Working through a computed antibody interface on a DUF1540 domain, mutation by mutation

The target is a DUF1540 domain-containing protein from unclassified Candidatus Epulonipiscium, and the sequence here may be only one domain of it. The binder is an antibody Fv, a heavy-chain and a light-chain variable domain. Structures and outcomes alike are computed predictions of interface quality, with no experiment behind them.

Target sequence: MPRLICNVDTCGHHYDSLCGLNSIGITGSSATTDSETKCSNFITYAGASNSMTGGSLNLDVQCQAVNCTHNERQKCQADFISIAGINAFTESDTECSGFCPK
Starting binder: VH: QVQLQQSGAELARPGASVKLSCKASGYTFTDYNISWVKQRTGQGLEWIGENAIKYGTTYHNEKFRGKATLTADKSSSTAYVQLSSLTSEDSAVYFCARLSNYYGLDYWGQGTLVTVSA VL: DVLMTQTPLSLPVSLGDQASISCRSSQSLLDSDGDNLLEWYLQKPGQSPKLLIYKASNRFSGVPDRFSGSGSGTDFTLKISRVEAEDLGVYYCFQNEYLPATFGGGTKLEIK

The predicted pose of the binder on its target:
């Protein structure tokens, strides 16, 4: 499971550079750059957290971006990744900065 | 061979600031995170935070927010912790350690002693 | 914060004895991949900590097979089958899954 930094401070799951979910999805099956990837779990308001005591530092990442070297059977095998999107209003304003093209 | 070389001991007055360095060698600096750990004399280990070097972002222990600022210089493969508004409670040995996401804190620096005295 | 409770605080032994150290976390360290994200470290006097055990039960490179880790969820144990002089020091359990990462309070392994 990758260790994740989330910079999308407008996301309802975001707190203190973490994601409050135990699992996230990355879309962009045709992506060739990181800007063509999206976090599909972005929301504009505080949602339910899967953590009861604080943020998990490692997350399960399901990834549709098959051109990423870290993608193995739609699961991210990277050690460290970041979700970017300062001032995001929609998931289209987010991206996986860990995307590494084949 | 992986090595983390920390800066020398610091003697400081209350209210001052110090910046401690941790120079990495023997691996690609941006491929791993750097964690910082405090140990007061004769006491246990306390996690300060972690610098995600590749992305330039940090995880903080809330206890150290405002006290410890983590930075890094990719060009010199060096991580830093700056301690501000020093008090006697900040007198400790400060370690840097490389985080392998698979193994844990697999390589440690030798530690830097900080002494705060009036 | 995830509390990491180690027992005993001090463990006096004779060389060649078996030693057993307990670590209990205030919440489960089992991840969705089925790994228990608990590590054990040894700090010898005047030295930096060294990684011994990762993912609760796996020995790190160069760690003798007299060290074994076990446990799952919230309860973990480090065992040393035959204590040698080089094993003396303070043992720490550590979780780095939940912010803030937290160490146990330490167990000092020392000669009777």
């Amino acid at each position: 499971m990758p260790r994740l930094i989330c910079n999308v401070d407008t996301c309802g799951h975001h707190y203190d550079s973490l994601c409050g979910l135990n699992s996230i999805g990355i879309t962009g099956s045709s992506a060739t750059t990181d800007s063509e990837t999206k976090c599909s779990n972005f929301i504009t308001y505080a949602g339910a957290s899967n953590s009861m005591t604080g943020g998990s530092l490692n997350l399960d990442v399901q990834c549709q971006a098959v051109n990423c070297t870290h993608n193995e059977r739609q699961k991210c095998q990277a050690d460290f990744i970041s979700i970017a999107g300062i001032n995001a209003f929609t998931e289209s304003d987010t991206e996986c900065s860990g995307f590494c093209p084949k | 061979q992986v090595q983390l070389q920390q800066s020398g001991a610091e003697l400081a007055r209350p209210g001052a600031s110090v910046k401690l360095s941790c120079k990495a060698s023997g691996y690609t600096f941006t491929d791993y995170n750097i964690s910082w750990v405090k140990q007061r004399t004769g006491q246990g280990l306390e996690w300060i935070g972690e610098n995600a070097i590749k992305y330039g972002t940090t995880y903080h222990n809330e206890k150290f927010r405002g006290k410890a600022t983590l930075t890094a210089d990719k060009s010199s493969s060096t991580a830093y912790v700056q301690l501000s508004s020093l008090t006697s409670e900040d007198s400790a040995v400060y370690f840097c350690a490389r985080l392998s996401n698979y193994y844990g804190l697999d390589y440690w620096g030798q530690g830097t002693l900080v002494t705060v005295s009036a | 914060d995830v509390l990491m409770t180690q027992t005993p605080l001090s463990l006096p032994v004779s060389l060649g004895d078996q030693a057993s150290i307990s670590c209990r976390s205030s919440q489960s360290l089992l991840d969705s991949d089925g790994d228990n994200l608990l590590e054990w470290y040894l700090q010898k006097p005047g030295q930096s900590p060294k990684l011994l055990i990762y993912k609760a039960s796996n020995r790190f490179s160069g760690v003798p097979d007299r060290f074994s880790g076990s446990g799952s969820g919230t309860d973990f144990t480090l065992k040393i089958s035959r204590v040698e002089a080089e094993d003396l020091g303070v043992y720490y359990c550590f979780q780095n899954e939940y912010l803030p990462a937290t160490f146990g309070g330490g167990t000092k392994l020392e000669i009777k």

Numbering is sequential along each chain as shown, not an antibody numbering scheme.

The site on the target mixes strand residues (Met1, Pro2, Arg3, Ile5, Asp60, Phe80, Ile81, Ser82) with loops around Tyr15 to Leu18, Gly54 to Asn58, Lys75, Asp79 and Ser97 to Gly98. So it offers a greasy patch (Ile5, Leu18, Leu57), an exposed aromatic (Phe80), a positive charge (Arg3) and some acidic spots. In the starting model, heavy-chain Glu50 forms a salt bridge with target Arg3, heavy-chain Tyr59 covers the greasy patch, and the light-chain CDR-L3 runs along the 55 to 57 loop. Each design below is compared with the current lead.

As a result of heavy-chain p.Tyr55Arg (CDR-H2) and light-chain p.Ser32Arg (CDR-L1), predicted affinity toward the target is lost. Tyr55 lies across target Phe80, Ile81, Ser82 and Ser97, and its side chain hydrogen-bonds to the backbone of Phe80. Arg55 keeps only Ser82. Light-chain Arg32 does settle on Met1 and Asp60, which Ser32 only grazes. Probably the lost aromatic contact matters more, though the pair isn't separated. The lead is unchanged.

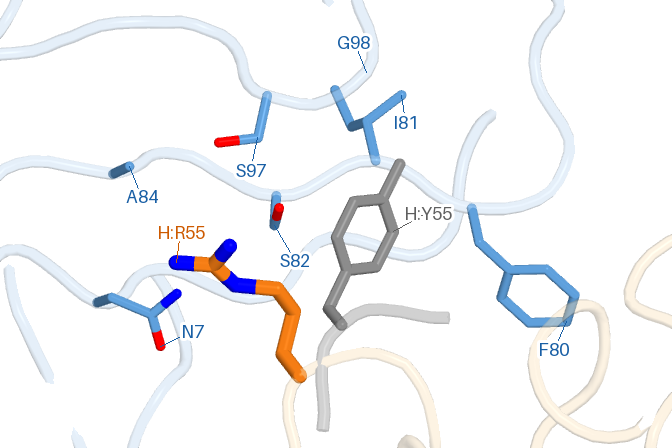
Close-up of heavy-chain p.Tyr55Arg, with the old side chain gray, the new one orange and target residues, including Phe80, Ile81 and Ser82, blue. These views use one predicted model apiece and draw its polar contacts as dashes; only those that persist from model to model count as bonds in the text.

When heavy-chain p.Tyr32Ala (CDR-H1) and p.Tyr59Lys (CDR-H2) are introduced, the complex with the target is predicted to be far weaker. Tyr32 only brushes Phe80, while Tyr59 covers Ile5, Leu18 and Leu57 and hydrogen-bonds to the backbone of Leu4. The model gives no dependable pose for the variant, so there are no new contacts to read. A charged lysine over a greasy patch is a plausible culprit, but the alanine may contribute. The lead stays.

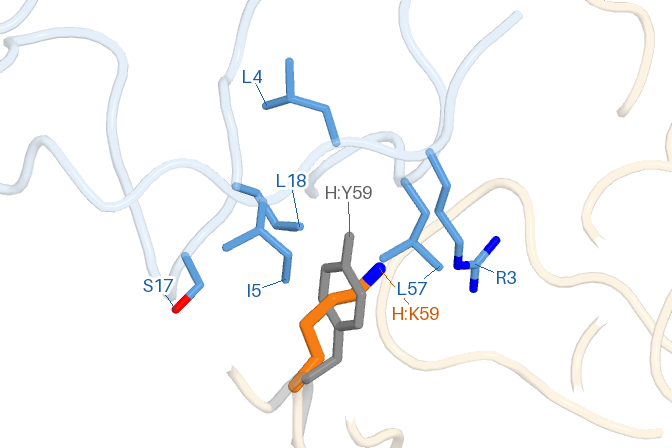
Close-up of heavy-chain p.Tyr59Lys, laid onto the earlier design's pose, with target Ile5, Leu18 and Leu57 among the residues drawn.

Heavy-chain p.Tyr32Phe and light-chain p.Tyr98Lys (CDR-L3) are likely, relative to the current lead, neutral for binding the target in this prediction. Phe32 skims Phe80 just as Tyr32 does. Light-chain Tyr98 rests on Ser56, and Lys98 hydrogen-bonds to that same serine instead. One polar contact plausibly stands in for the other. Neither mutation is kept.

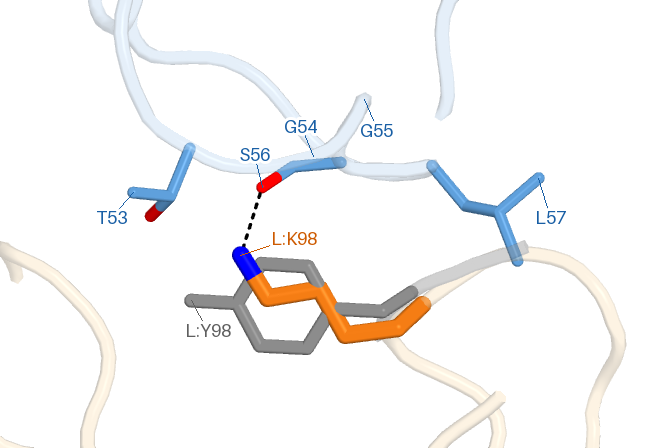
Close-up of light-chain p.Tyr98Lys, with target Gly55, Ser56 and Leu57 among the residues drawn.

Heavy-chain p.Glu50Trp (CDR-H2) and light-chain p.Leu99Trp (CDR-L3) together are likely a severe setback, by prediction. Glu50 holds the salt bridge with Arg3; Leu99 sits against Leu18 and Leu57, with a backbone-to-backbone hydrogen bond to Gly55. Again no trustworthy pose comes out. Tryptophan cannot replace the negative charge opposite Arg3, and it is also much bulkier than leucine at 99, so either change could be to blame. The lead holds.

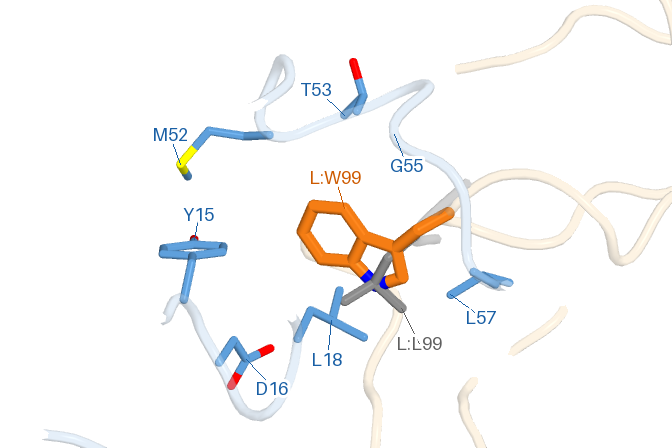
Close-up of light-chain p.Leu99Trp, with target Leu18, Gly55 and Leu57 among the residues drawn.

As a result of heavy-chain p.Thr58Lys (CDR-H2), light-chain p.Asp31Pro (CDR-L1) and light-chain p.Tyr98Leu, predicted affinity is neither gained nor lost. Lys58 stays at the edge, near Ile5 and Ser17. Pro31 has less contact with Met1 than Asp31 has, and Leu98 still rests on Ser56. Elsewhere, the salt bridge from light-chain Asp33 to target Lys75 disappears, while heavy-chain Leu99 gains contact with Phe80. The contacts don't show why this evens out. The lead is unchanged.

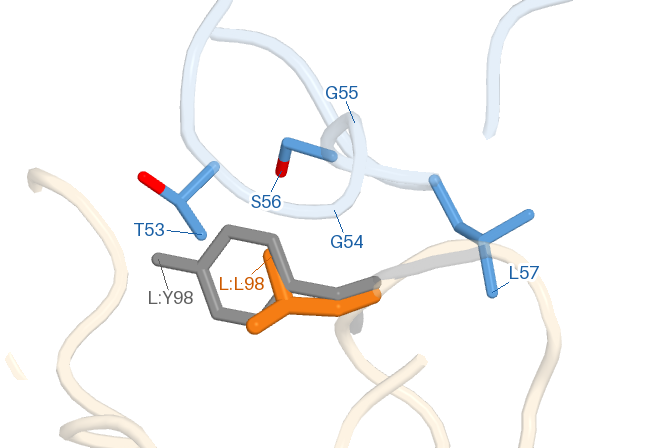
Close-up of light-chain p.Tyr98Leu, with target Gly55, Ser56 and Leu57 among the residues drawn.

When heavy-chain p.Leu99Glu (CDR-H3) and light-chain p.Gln27Tyr (CDR-L1) are introduced, the complex is expected to be no different. Leu99 sits on Arg3; Glu99 stays there and also reaches Phe80. An acid next to an arginine is a reasonable charge match, which may be why the swap is tolerated. Light-chain position 27 has no steady target contact before or after. Neither mutation moves forward.

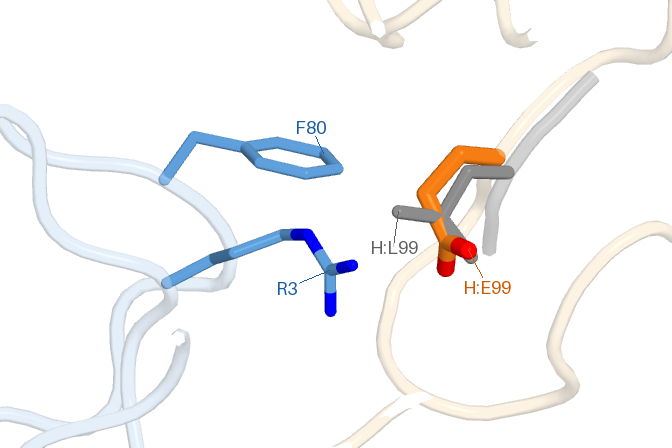
Close-up of heavy-chain p.Leu99Glu, with target Arg3 and Phe80 drawn.

Heavy-chain p.Glu50Val and p.Leu99Ile are likely, relative to the current lead, strongly detrimental to binding the target, as modelled. Both original residues meet Arg3, Glu50 through its salt bridge and Leu99 through side-chain contact. The variant has no reliable pose. Valine carries no charge to pair with Arg3, and that is the likelier problem, since leucine to isoleucine is a mild change. The lead stays put.

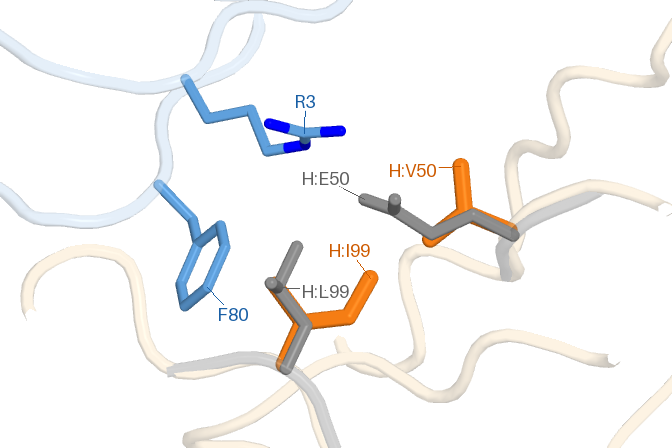
Close-up of heavy-chain p.Leu99Ile and p.Glu50Val, laid onto the earlier design's pose, with target Arg3 and Phe80 drawn.

Heavy-chain p.Asn33Asp (CDR-H1) and light-chain p.Leu99His are likely a setback, by prediction. Asp33 still rests on Phe80 as Asn33 does. His99 gains a hydrogen bond to Arg3 and keeps Leu57, but gives up Leu18 and the backbone link to Gly55. Heavy-chain Tyr55 also loses its hydrogen bond to the Phe80 backbone. A more polar side chain probably suits Leu18 poorly, but the two mutations can't be told apart. The lead is unchanged.

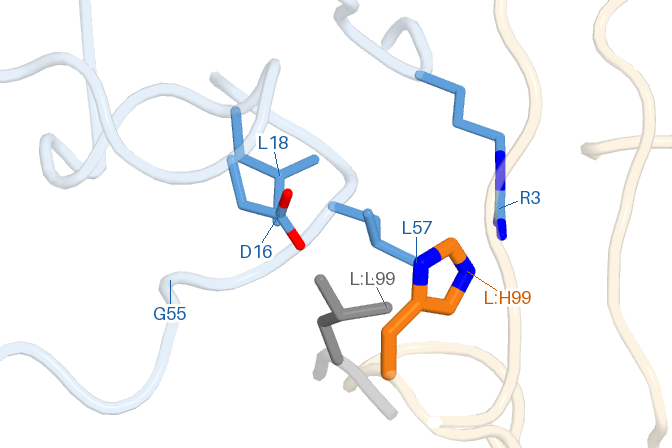
Close-up of light-chain p.Leu99His, with target Arg3, Leu18, Gly55 and Leu57 among the residues drawn.

As a result of light-chain p.Glu97Gln and p.Leu99Ala, both in CDR-L3, predicted affinity toward the target is gained. Glu97 hydrogen-bonds to Ser56 and pairs backbone to backbone with Leu57. Gln97 keeps the Leu57 pairing and its side chain reaches the backbone of Asn58 instead. Ala99 keeps the Gly55 link and Leu57 but drops Leu18. These contacts are reshuffled more than increased, so they don't really explain the gain, and it belongs to the pair. Both mutations are carried forward in the new lead.

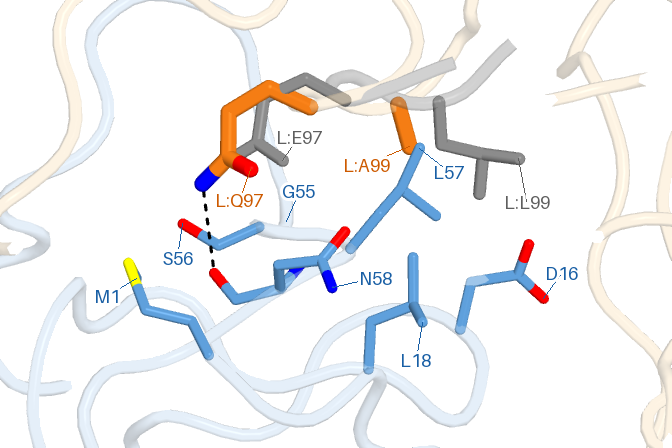
Close-up of light-chain p.Leu99Ala and p.Glu97Gln, with target Leu18, Gly55, Leu57 and Asn58 among the residues drawn.

When heavy-chain p.Tyr32Phe and light-chain p.Ala99Gly are introduced, the complex is predicted to be no different. Phe32 again just skims Phe80. Gly99 keeps the backbone pairing with Gly55 and loses the small contact with Leu57. The surviving backbone link may be enough to hold this spot. The lead stays as it is.

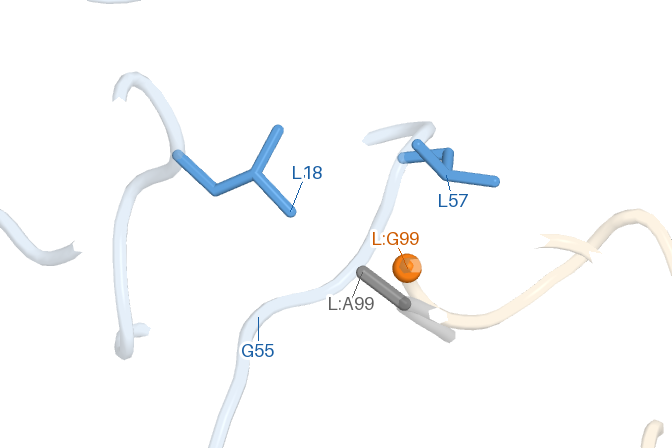
Close-up of light-chain p.Ala99Gly, with target Leu18, Gly55 and Leu57 drawn.

Heavy-chain p.Thr57His (CDR-H2), light-chain p.Gln97Asp and light-chain p.Ala99Leu are likely, relative to the current lead, neutral for binding the target, as computed. His57 rests on Ile5 as Thr57 does. Asp97 keeps the Leu57 pairing and hydrogen-bonds to Ser56 and Asn58. Leu99 loses the Gly55 link and only grazes Asp16 and Leu57. Light-chain Tyr98 gains contact with Gly55 and Ser56, which may offset that. Nothing is carried forward.

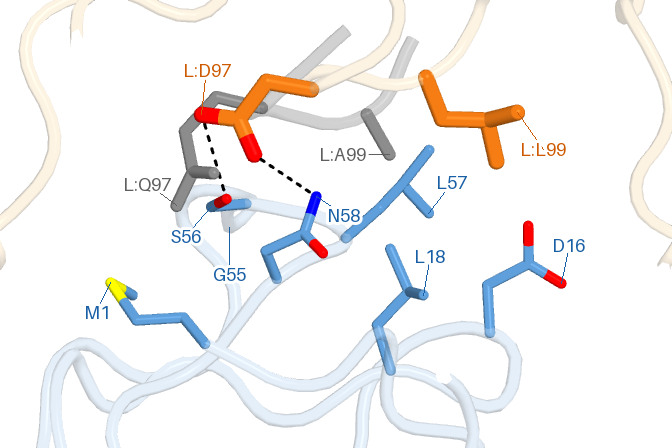
Close-up of light-chain p.Gln97Asp and p.Ala99Leu, with target Gly55, Ser56, Leu57 and Asn58 among the residues drawn.

Heavy-chain p.Thr57Gly and p.Tyr59Ile, both in CDR-H2, are likely an improvement, by prediction. Gly57 retains only a light touch on Ile5 and Ser17. Tyr59 hydrogen-bonds to Arg3 and covers Ile5, Leu18 and Leu57; Ile59 gives up the hydrogen bond but keeps all three greasy neighbors, as suits a nonpolar side chain. Nearby, heavy-chain Thr58 gains a hydrogen bond from its backbone to Ser17, and heavy-chain Glu62 one to Tyr15. The two mutations aren't separated. Both join the current lead.

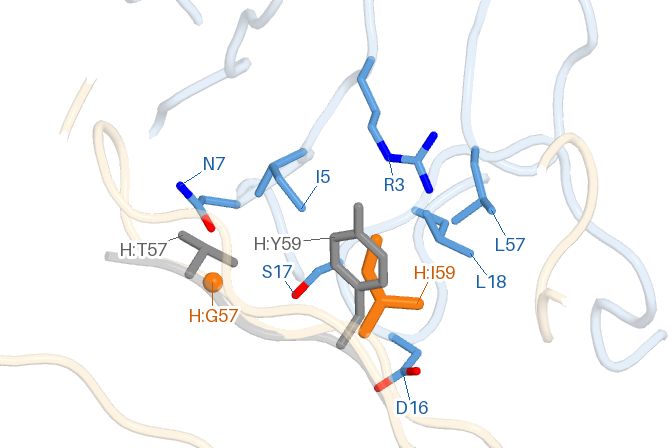
Close-up of heavy-chain p.Tyr59Ile and p.Thr57Gly, with target Arg3, Ile5, Leu18 and Leu57 among the residues drawn.

As a result of light-chain p.Leu37Phe (CDR-L1) and p.Tyr98Asp, predicted affinity is neither gained nor lost. Position 37 only brushes Asn58 with either side chain. In this lead Tyr98 has slight contact with the 54 to 57 loop, and Asp98 is much the same. Little contact at stake probably means little to lose. The lead is unchanged.

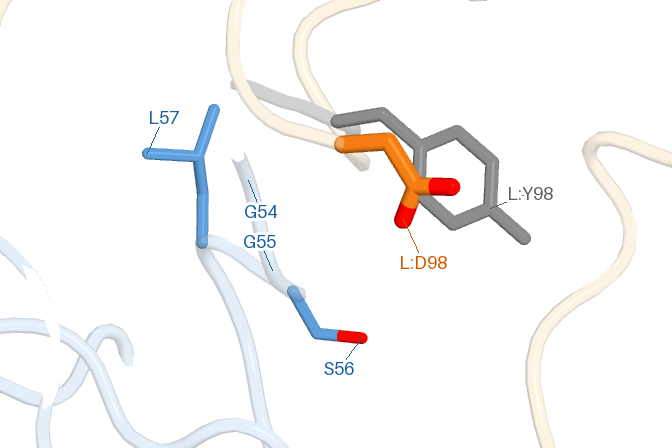
Close-up of light-chain p.Tyr98Asp, with target Gly54, Gly55, Ser56 and Leu57 drawn.

When heavy-chain p.Ala52Ile (CDR-H2), light-chain p.Gln97Glu and light-chain p.Ala99Leu are introduced, the complex is expected to be weaker. All three positions keep their direct contacts: 52 on Ile5, 97 paired with Leu57, and 99 linked to Gly54 and Gly55 and resting on Leu57. The losses are elsewhere, in the heavy-chain hydrogen bonds from Thr58 to Ser17, His60 to Asp16 and Glu62 to Tyr15. Extra bulk at 52 or 99 may disturb the fit, but nothing isolates it. The lead stays.

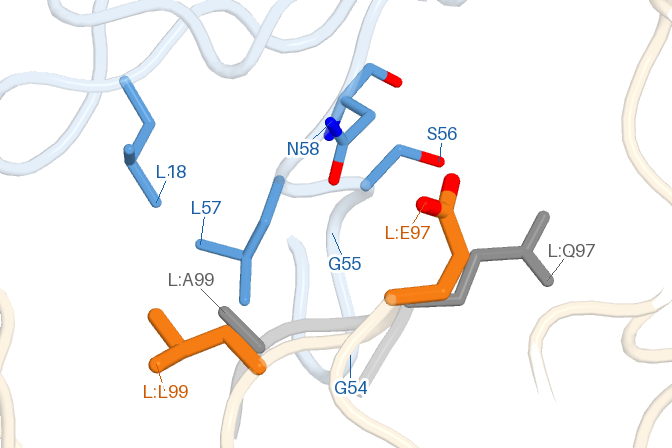
Close-up of light-chain p.Ala99Leu and p.Gln97Glu, with target Leu18, Gly55, Leu57 and Asn58 among the residues drawn.

Heavy-chain p.Asp31Met (CDR-H1) and light-chain p.Ser32Lys are likely, relative to the current lead, neutral for binding the target in the model. Met31 skims Phe80 as Asp31 does. Lys32 settles on Asp60, a sensible charge match, where Ser32 only grazes Met1, Asp60 and Lys75. That added contact doesn't shift the prediction. Neither mutation is kept.

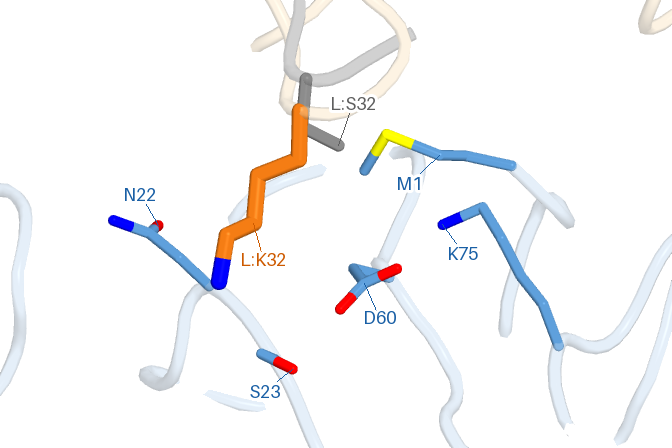
Close-up of light-chain p.Ser32Lys, with target Met1, Asp60 and Lys75 among the residues drawn.

Heavy-chain p.Ile59Tyr and light-chain p.Gln97Glu are likely a wash, by prediction. Tyr59 regains the hydrogen bond to the Leu4 backbone and still covers Ile5, Leu18 and Leu57. Glu97 keeps its backbone pairing with Leu57. Heavy-chain Glu50 loses some side-chain contact with Arg3, and His60 its backbone hydrogen bond to Asp16. Both Ile and Tyr can cover the greasy patch, which probably explains the tie. The lead keeps Ile59 and Gln97.

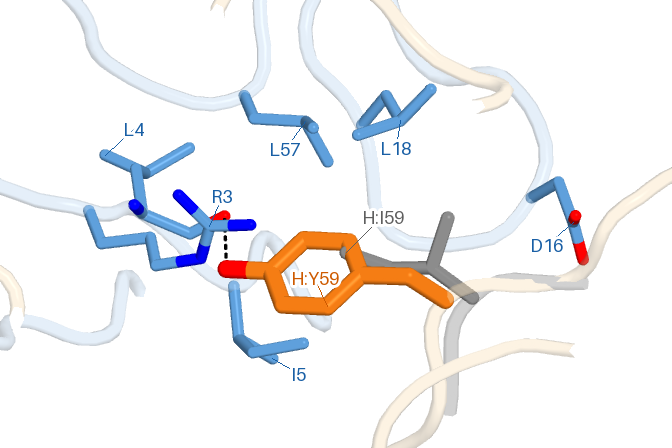
Close-up of heavy-chain p.Ile59Tyr, with target Leu4, Ile5, Leu18 and Leu57 among the residues drawn.

As a result of heavy-chain p.Thr58Val (CDR-H2), p.Asn101Arg and p.Tyr102Glu (both CDR-H3), predicted affinity toward the target is gained. Val58 keeps the hydrogen bond to Ser17, which comes from its backbone. Asn101 hydrogen-bonds to Asn58 and to the backbones of Met1 and Asp79, and rests on Asp79 and Phe80. Arg101 drops the Asp79 hydrogen bond but adds contact with Asn58. Position 102 has no steady contact either way. A longer, positive side chain beside Asp79 is a plausible contributor, though the three come together. All three are carried forward.

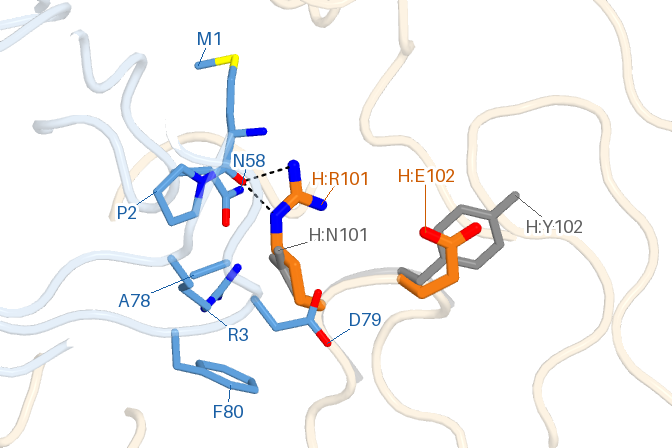
Close-up of heavy-chain p.Asn101Arg and p.Tyr102Glu, with target Met1, Asn58, Asp79 and Phe80 among the residues drawn.

When heavy-chain p.Glu50Tyr and p.Arg101Ser are introduced, the complex is predicted to be far weaker. Tyr50 loses the salt bridge and only grazes Arg3 and Leu57. Ser101 hydrogen-bonds to Asp79 and still meets Phe80, but loses Met1 and Asn58. Heavy-chain Tyr55 also comes off Phe80. Losing the charge partner for Arg3 and the reach of Arg101 probably both hurt, in unknown proportion. The lead stays.

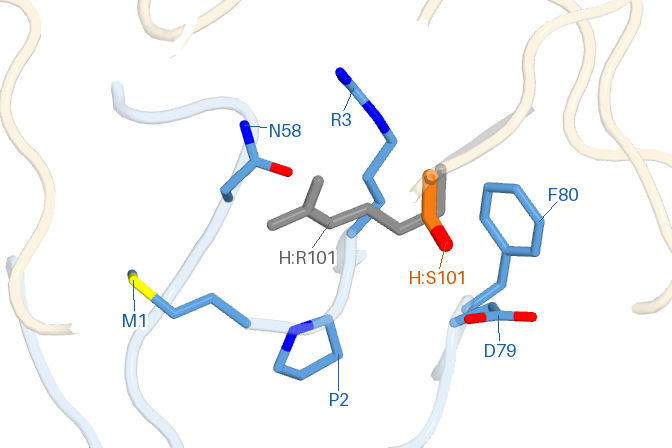
Close-up of heavy-chain p.Arg101Ser, with target Met1, Asn58, Asp79 and Phe80 among the residues drawn.

That leaves the design with heavy-chain Val58, Arg101 and Glu102 as the overall best, also carrying heavy-chain Gly57 and Ile59 and light-chain Gln97 and Ala99. It is predicted to be far better than the start.

Final binder: VH: QVQLQQSGAELARPGASVKLSCKASGYTFTDYNISWVKQRTGQGLEWIGENAIKYGGVIHNEKFRGKATLTADKSSSTAYVQLSSLTSEDSAVYFCARLSREYGLDYWGQGTLVTVSA VL: DVLMTQTPLSLPVSLGDQASISCRSSQSLLDSDGDNLLEWYLQKPGQSPKLLIYKASNRFSGVPDRFSGSGSGTDFTLKISRVEAEDLGVYYCFQNQYAPATFGGGTKLEIK

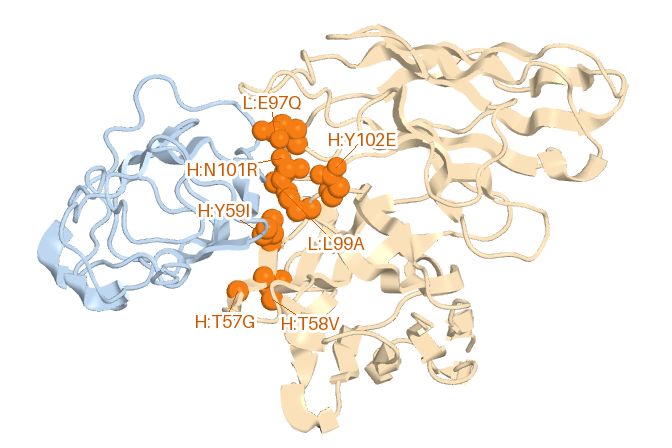
The whole final complex, target pale blue and binder pale orange, with side chains that differ from the start shown as orange spheres.

So what does this target want from a binder? The predictions favor an acid at heavy-chain 50 to pair with Arg3: Trp, Val and Tyr there all go with large losses, though always alongside a second mutation. Heavy-chain 59 needs to cover Ile5, Leu18 and Leu57; Ile and Tyr both serve, and Lys appears in a design that fails badly. At heavy-chain 55, keep the aromatic Tyr over Phe80, since the one design with Arg there is weaker. At heavy-chain 101, a long polar side chain that reaches Met1, Asn58 and Asp79 looks best, and Arg is in the final design.

On the light chain, keep the backbone of 97 and 99 running along the 54 to 57 loop. Gln97 with Ala99 is the favored pair, Gly99 is tolerated, Leu99 gives mixed results, and Trp or His at 99 appears only in weaker designs. Light-chain 98 is forgiving, as is heavy-chain 32 when Tyr becomes Phe. Light-chain Asp33, which contacts Met1 and Lys75, and Asn96, which contacts Arg3, are never mutated, so leaving them alone is the cautious choice. Above all, avoid removing the charge opposite Arg3 or putting a charge over the greasy patch.